The surface this binder covers on TraI, a conjugative transposon protein from Porphyromonas, has two parts: a largely hydrophobic helix near the start of the chain, and a helical stretch near the end that mixes charged and nonpolar side chains. The binder is a 73-residue miniprotein that lays two helices across them.

Target sequence: MKRNHVRWLTAIITTALLLLGAGLPAKAQLIVADPSVIASDVVEFKKQFDRFAEETEKWAALYSNVSSIVSAGQDVKKAVKAVEDLSRIPDNVLRNQRNNKYLFDSEKTKSWKKTMEILQECMGLVKELKSFSEPRKSSDGKTLQMSQADRYKIVKELSDKVVDLRDKAYRIVKDYDRIAMGREARANTRRMINRLNGYKSR

Starting binder: SEKEEEEEKLKEEFLEKFSEFMKDALKELEEIKKNAKDEEDFDERYLKFMNRAVKQMEKQVDEYFDKIDAVNA

This is the structural model for those sequences.
């Protein structure tokens, strides 16, 4: 009697899954995860980057008060917004990847390594941005050799690169989130089919 | 038998509820296809939707068998 219930239910559920665009799973996608694999590295780097982001925000506020060039101020504001956005990445990694059952430890490590390298590159670009954005320091003749137009062009280029790094980091995080969600969908589908098979034996 | 009549009633109730769920799910899927900005946005919306839909199917299947078990207890 229950085997007849399982037969027609399996047919209906299989049809529903196909109508919604899901394939039938071949194997379970549940991955044993070790949250500690990256947690201490992320927490330690987050502290460093948060201090950097705070310092950068304070610098940008001062720069906005003294800049007479509106477009340069706008470029710097975009870069600082991108830094602020990047400062949330470590929190997202801790929240979404640390305990994610659908990512391998190697994937968590790779995702964090790629993201950390972007954050480190961001810190370097922002230091250059600050150097080219500040008023000339008269003791170094090297800054006297660059026209004001060339200086503002470099400010724009560095600011755009910082924004590009933010977009690149978001894409990496979203790519791994998508992998995890796809594995979750397949695991949930497999679990439902296993429940139907378990009812066959009753 | 009375048990067979009750199980057939439970089957009909499941089919009605599941059909309503599927009608709503297919409508939501069409809205995702229509409203997604690009392929990445579609994938994100679709996977979230699919995870919810599969969990709801599981819930309805479990509820059905719980009722079948109660009839045969």
């Amino acid at each position: 009697m229950k085997r007849n219930h399982v037969r027609w239910l399996t047919a209906i559920i299989t049809t529903a899954l196909l109508l919604l665009g899901a394939g039938l799973p071949a194997k379970a996608q549940l991955i044993v995860a070790d949250p500690s694999v990256i947690a201490s590295d992320v927490v330690e780097f987050k502290k460093q980057f948060d201090r950097f982001a705070e310092e950068t925000e304070k610098w940008a506020a001062l720069y906005s008060n003294v800049s007479s060039i509106v477009s340069a101020g706008q470029d710097v504001k975009k870069a600082v917004k991108a830094v602020e956005d990047l400062s949330r990445i470590p929190d997202n990694v801790l929240r979404n990847q640390r305990n994610n059952k659908y990512l391998f430890d190697s994937e968590k490590t790779k995702s964090w390594k790629k993201t950390m390298e972007i954050l480190q590159e961001c810190m370097g670009l922002v230091k250059e941005l600050k150097s080219f954005s500040e008023p000339r320091k008269s003791s170094d003749g090297k800054t006297l050799q660059m026209s004001q137009a060339d200086r503002y062009k470099i400010v724009k280029e560095l600011s755009d690169k910082v924004v590009d790094l933010r977009d690149k980091a978001y894409r990496i995080v979203k790519d791994y989130d998508r992998i995890a969600m796809g594995r979750e969908a397949r695991a949930n589908t497999r679990r439902m089919i296993n429940r139907l098979n378990g009812y066959k034996s009753r | 038998s009375e048990k067979e009549e009750e199980e057939e009633k439970l089957k009909e109730e499941f089919l009605e509820k599941f059909s309503e769920f599927m009608k709503d799910a297919l409508k939501e899927l069409e809205e995702i296809k229509k409203n997604a900005k690009d392929e990445e946005d579609f994938d994100e919306r679709y996977l979230k939707f699919m995870n919810r839909a599969v969990k709801q199917m599981e819930k309805q299947v479990d509820e059905y068998f719980d009722k079948i078990d109660a009839v045969n207890a």

All structures here are computed, and so is every verdict on whether binding rises, falls or holds; nothing is measured. Each variant carries substitutions in the binder and is compared with the reference, the best design so far.

We begin with K to E at position 17, in the binder's first helix, and the predicted effect is neutral. Neither side chain keeps a lasting contact with the target, which probably explains why the charge can be reversed so freely. The starting design remains the reference.

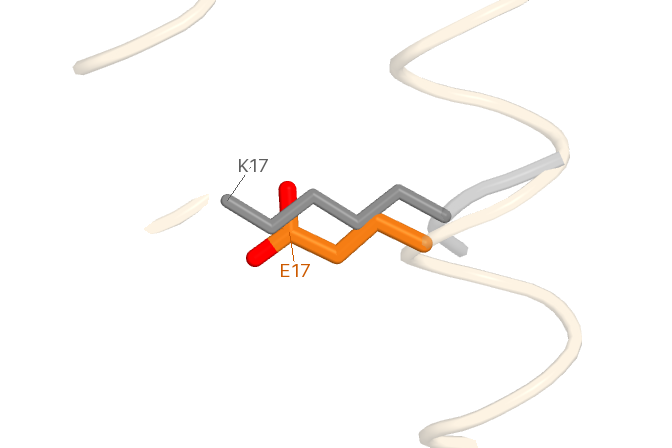
K to E at position 17, with the old side chain gray and the new one orange; target residues, blue in close-ups, are too distant to appear here. Throughout, dashed lines are the polar contacts of just the one model drawn; the text counts only contacts that most of the models share.

M to W at position 50, in the second helix, performs on a par with the reference in silico. Methionine touches target L20, while the larger tryptophan also reaches target L17, G21, L24 and A185 and hydrogen-bonds to T189. A wider spread of contacts need not make a better design, and methionine stays.

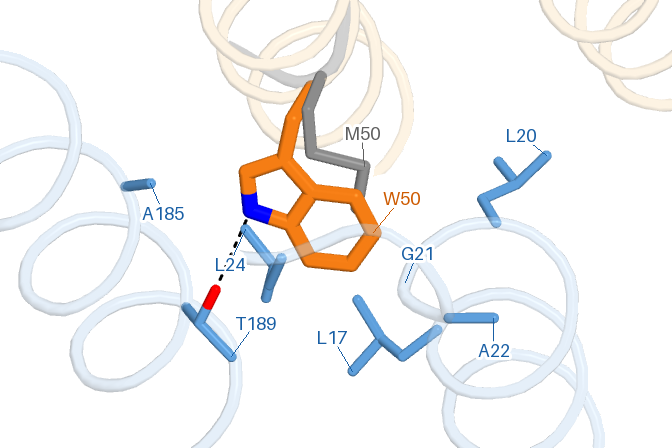
M to W at position 50, among target L17, L20, G21, L24, A185 and T189.

With D to N at position 62, predicted binding is essentially unchanged. Removing the charge turns a salt bridge with target R195 into a hydrogen bond, while other contacts come and go. This suggests that the position does not need a negative charge.

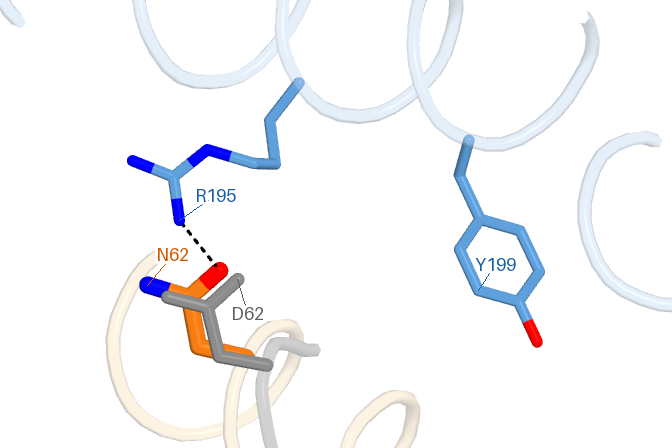
D to N at position 62, with target R195 and Y199.

The variant with Y to W at position 64 ties with the reference in silico. Tryptophan lies against target H5, W8 and L9 as tyrosine does, but lacks the hydrogen bond to H5. Covering this patch with an aromatic ring may matter more than that bond.

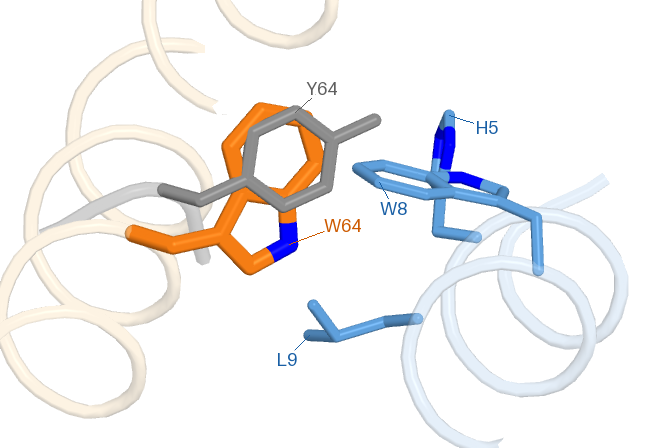
Y to W at position 64, beside target H5, W8 and L9.

Pairing L to I at position 15 with M to R at position 57 has a strongly negative predicted effect. In the reference, binder L15 touches target W8, and binder M57 nestles among target I13, A16, L17 and M192. The variant cannot be placed reliably on the target, so its contacts are unknown. A charge in that hydrophobic cluster is a plausible cause, but this pair alone cannot assign blame.

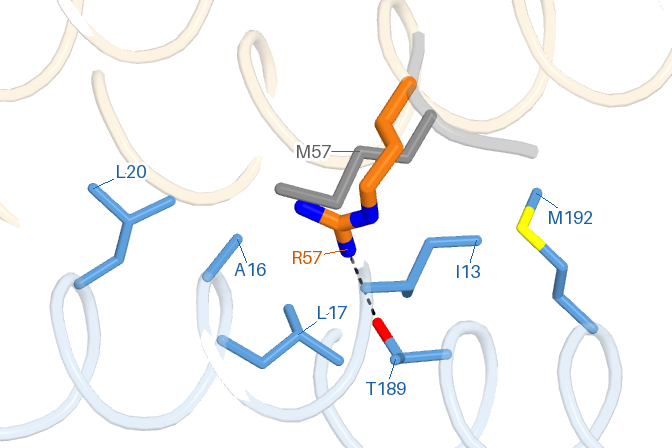
M to R at position 57, amid target I13, A16, L17 and M192.

V to L at position 54 outperforms the reference in silico. Valine, midway along the second helix, touches target N188; leucine keeps that contact and extends to target A185. The longer side chain probably fills the space between the proteins better, even though binder D69 loses its salt bridge to target K2 and binder M57 its contact with target A16. This variant becomes the reference.

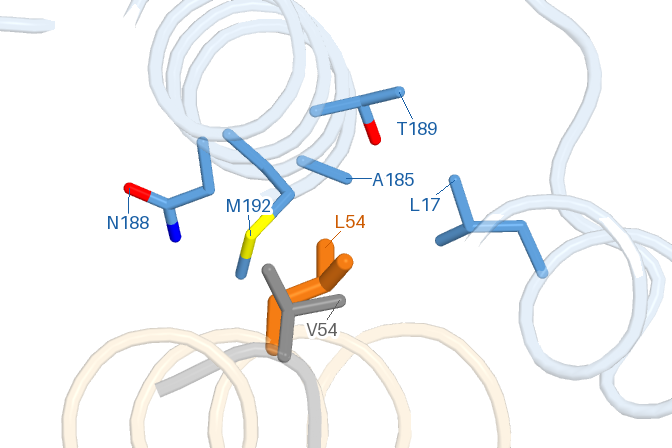
V to L at position 54, with target L17, A185, N188, T189 and M192.

On this new background, K to E at position 17 again makes no appreciable predicted difference. The position still has no stable partner on the target, and lysine stays.

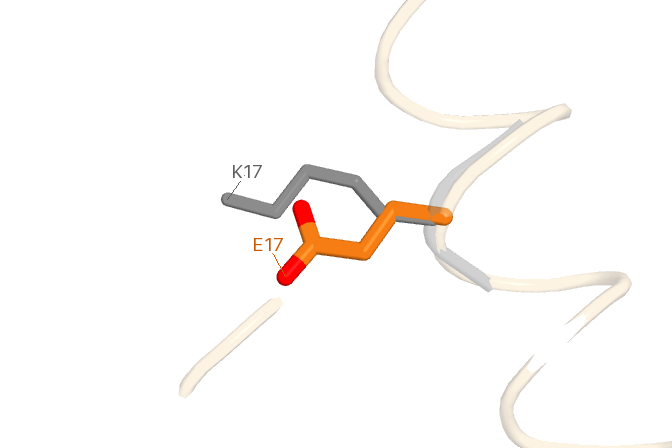
K to E at position 17, with no target residue near enough to draw.

A variant combining L to E at position 47 and D to A at position 69 underperforms in silico. Binder L47 rests against target M181 and G182, and binder D69 forms a salt bridge with target R202. Neither replacement holds a steady contact, and the binder shifts on the target. The lost nonpolar contact, the lost charge pair or both could be responsible.

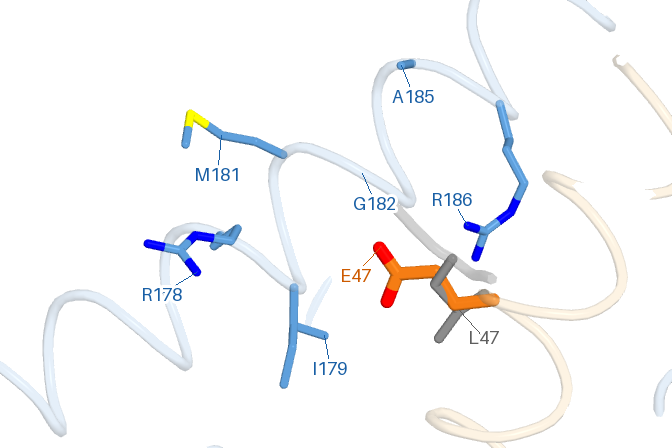
L to E at position 47, near target R178, M181, G182 and A185.

For F to L at position 65, the predicted effect is neutral. Leucine preserves the contacts with target L9 and Y199, so a smaller hydrophobic side chain appears to serve as well as the ring. The reference keeps phenylalanine.

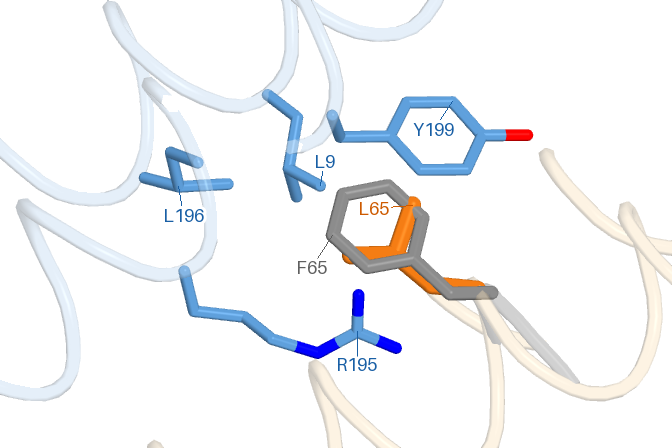
F to L at position 65, with target L9, R195, L196 and Y199.

F to L at position 49, together with A to L at position 53, matches the reference in silico. Position 49 lets go of target L20, while position 53, which only grazes it as alanine, now presses against it. One contact may compensate for the other a helical turn away. Neither substitution is kept.

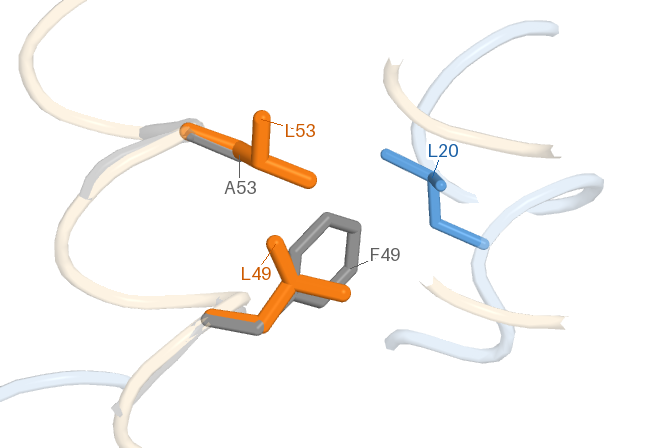
F to L at position 49 and A to L at position 53, around target L20.

E to A at position 44 and K to R at position 48 together leave predicted binding about where it is. The glutamate only brushes target K174 and M181, whereas alanine sits against target R178. Arginine, like lysine, leans on target M181. This edge of the interface seems tolerant, and the reference stands.

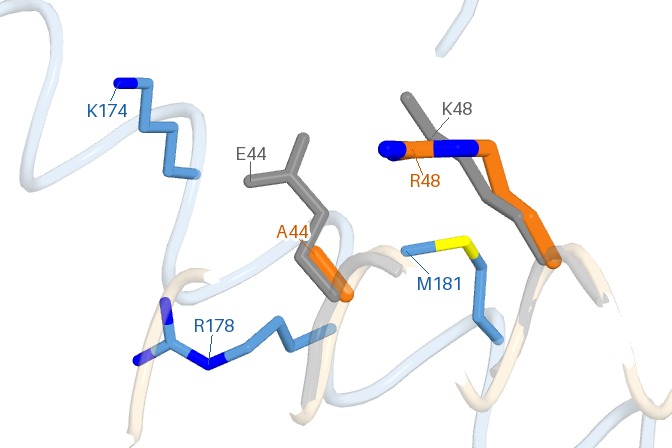
E to A at position 44 and K to R at position 48, with target K174, R178 and M181.

For D to M at position 62, the predicted effect is positive. Methionine gives up the salt bridge with target R195 but still lies against that residue; elsewhere, binder M57 gains contact with target M192 as binder V61 loses it. Arginine has a hydrocarbon stem beneath its charged tip, which may suit a flexible nonpolar partner. Since asparagine here is neutral in effect on the starting design, the gain probably reflects more than removal of the charge. M62 joins L54 in the reference.

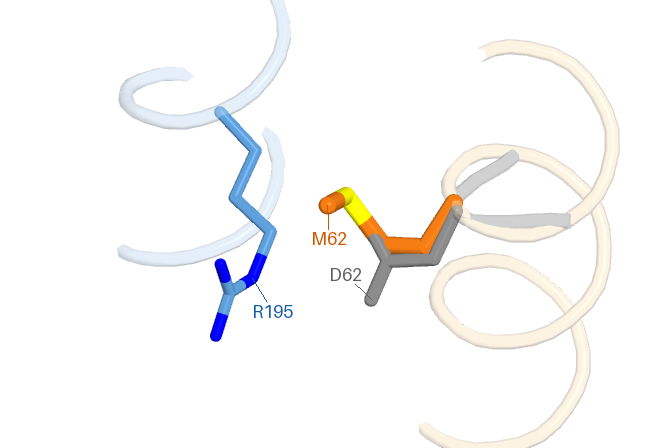
D to M at position 62, alongside target R195.

The variant carrying F to W at position 14 and V to A at position 61 outperforms the reference in silico. Tryptophan retains the contacts with target W8 and L9 and adds I12. At position 61, valine meets target L9 and I13, whereas alanine only skims target L9 and L196. Binder L54 also gains target T189, and binder F65 gains target H5 and V6. Enlarging one side chain while shrinking another may help the helices settle, but the individual contributions cannot be separated. Both are carried forward.

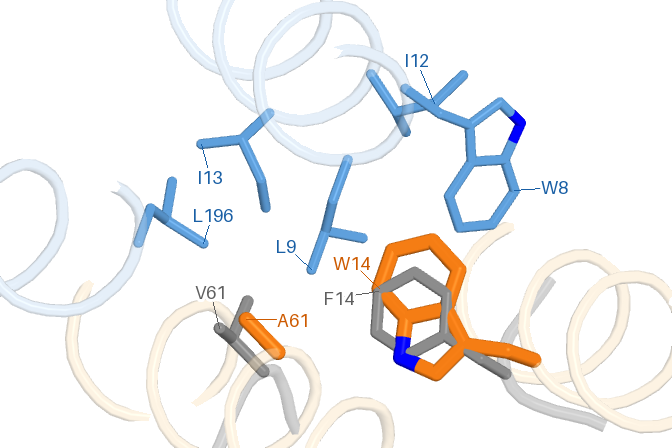
F to W at position 14 and V to A at position 61, with target W8, L9, I12, I13 and L196.

F to L at position 18 underperforms by a wide margin in silico. Phenylalanine spans target I12, I13 and A16 on the hydrophobic helix, and with leucine no trustworthy arrangement of the complex emerges. The broad ring seems to supply a fit that leucine cannot, although the same exchange is tolerated at position 65.

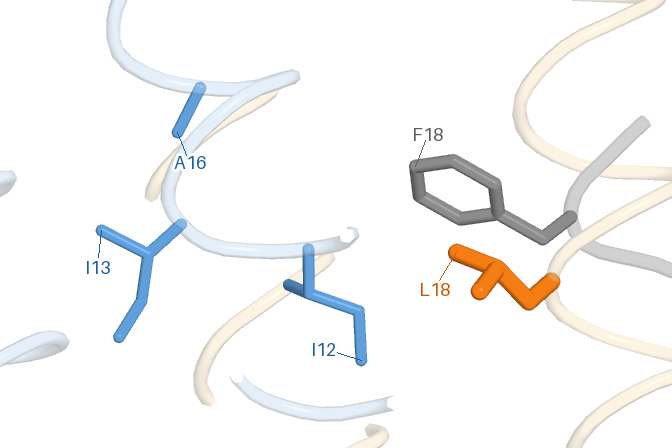
F to L at position 18, facing target I12, I13 and A16.

Made on its own, M to R at position 57 has a strongly negative predicted effect. Methionine sits among target I13, A16, L17 and M192, while the arginine variant yields no dependable binding geometry. The likely reason is the cost of burying a charge among nonpolar side chains. This substitution could therefore account for the earlier paired result, while the effect of L to I at position 15 remains unknown.

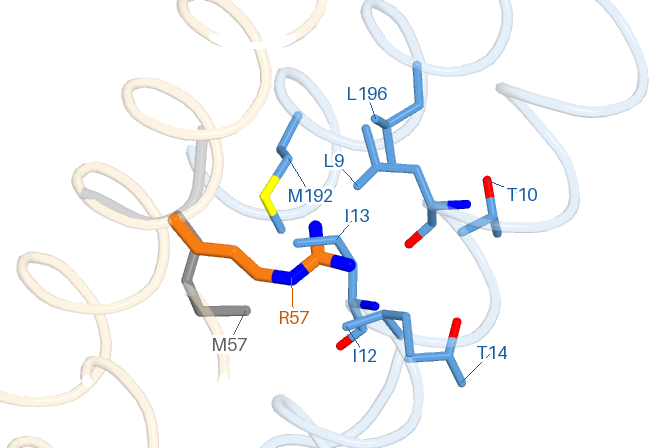
M to R at position 57, overlaid on the reference's pose, with target L9, I12, I13, M192 and L196.

The best design combines F to W at position 14, V to L at position 54, V to A at position 61 and D to M at position 62. It far outperforms the starting binder in silico, and its interface is predicted with confidence.

Final binder: SEKEEEEEKLKEEWLEKFSEFMKDALKELEEIKKNAKDEEDFDERYLKFMNRALKQMEKQAMEYFDKIDAVNA

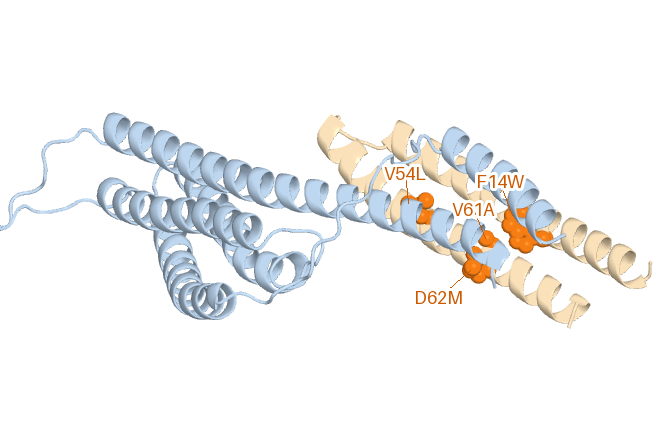
The whole final complex, with the target pale blue, the binder pale orange and the side chains that differ from the start as orange spheres.

Against this target, the predictions favor a closely fitted hydrophobic core. The clearest requirements are an aromatic ring at binder position 18, over target I12, I13 and A16, and a nonpolar side chain such as methionine at position 57, touching both target segments. Around these, they favor leucine at 54 against target A185 and N188, methionine at 62 along target R195, and tryptophan at 14 paired with alanine at 61. Binder M22, L26 and L29 cover target L20 in the model, though no variant tests them.

Toward the edges, the predictions support keeping binder L47 against target M181 and binder D69 beside target R202, a pair tested only together. Binder positions 17, 44, 48, 49, 50, 53, 64 and 65 accept the substitutions tried without benefit. The changes to avoid are trading the ring at 18 for leucine, placing arginine at 57, and stripping the contacts of 47 and 69 at once.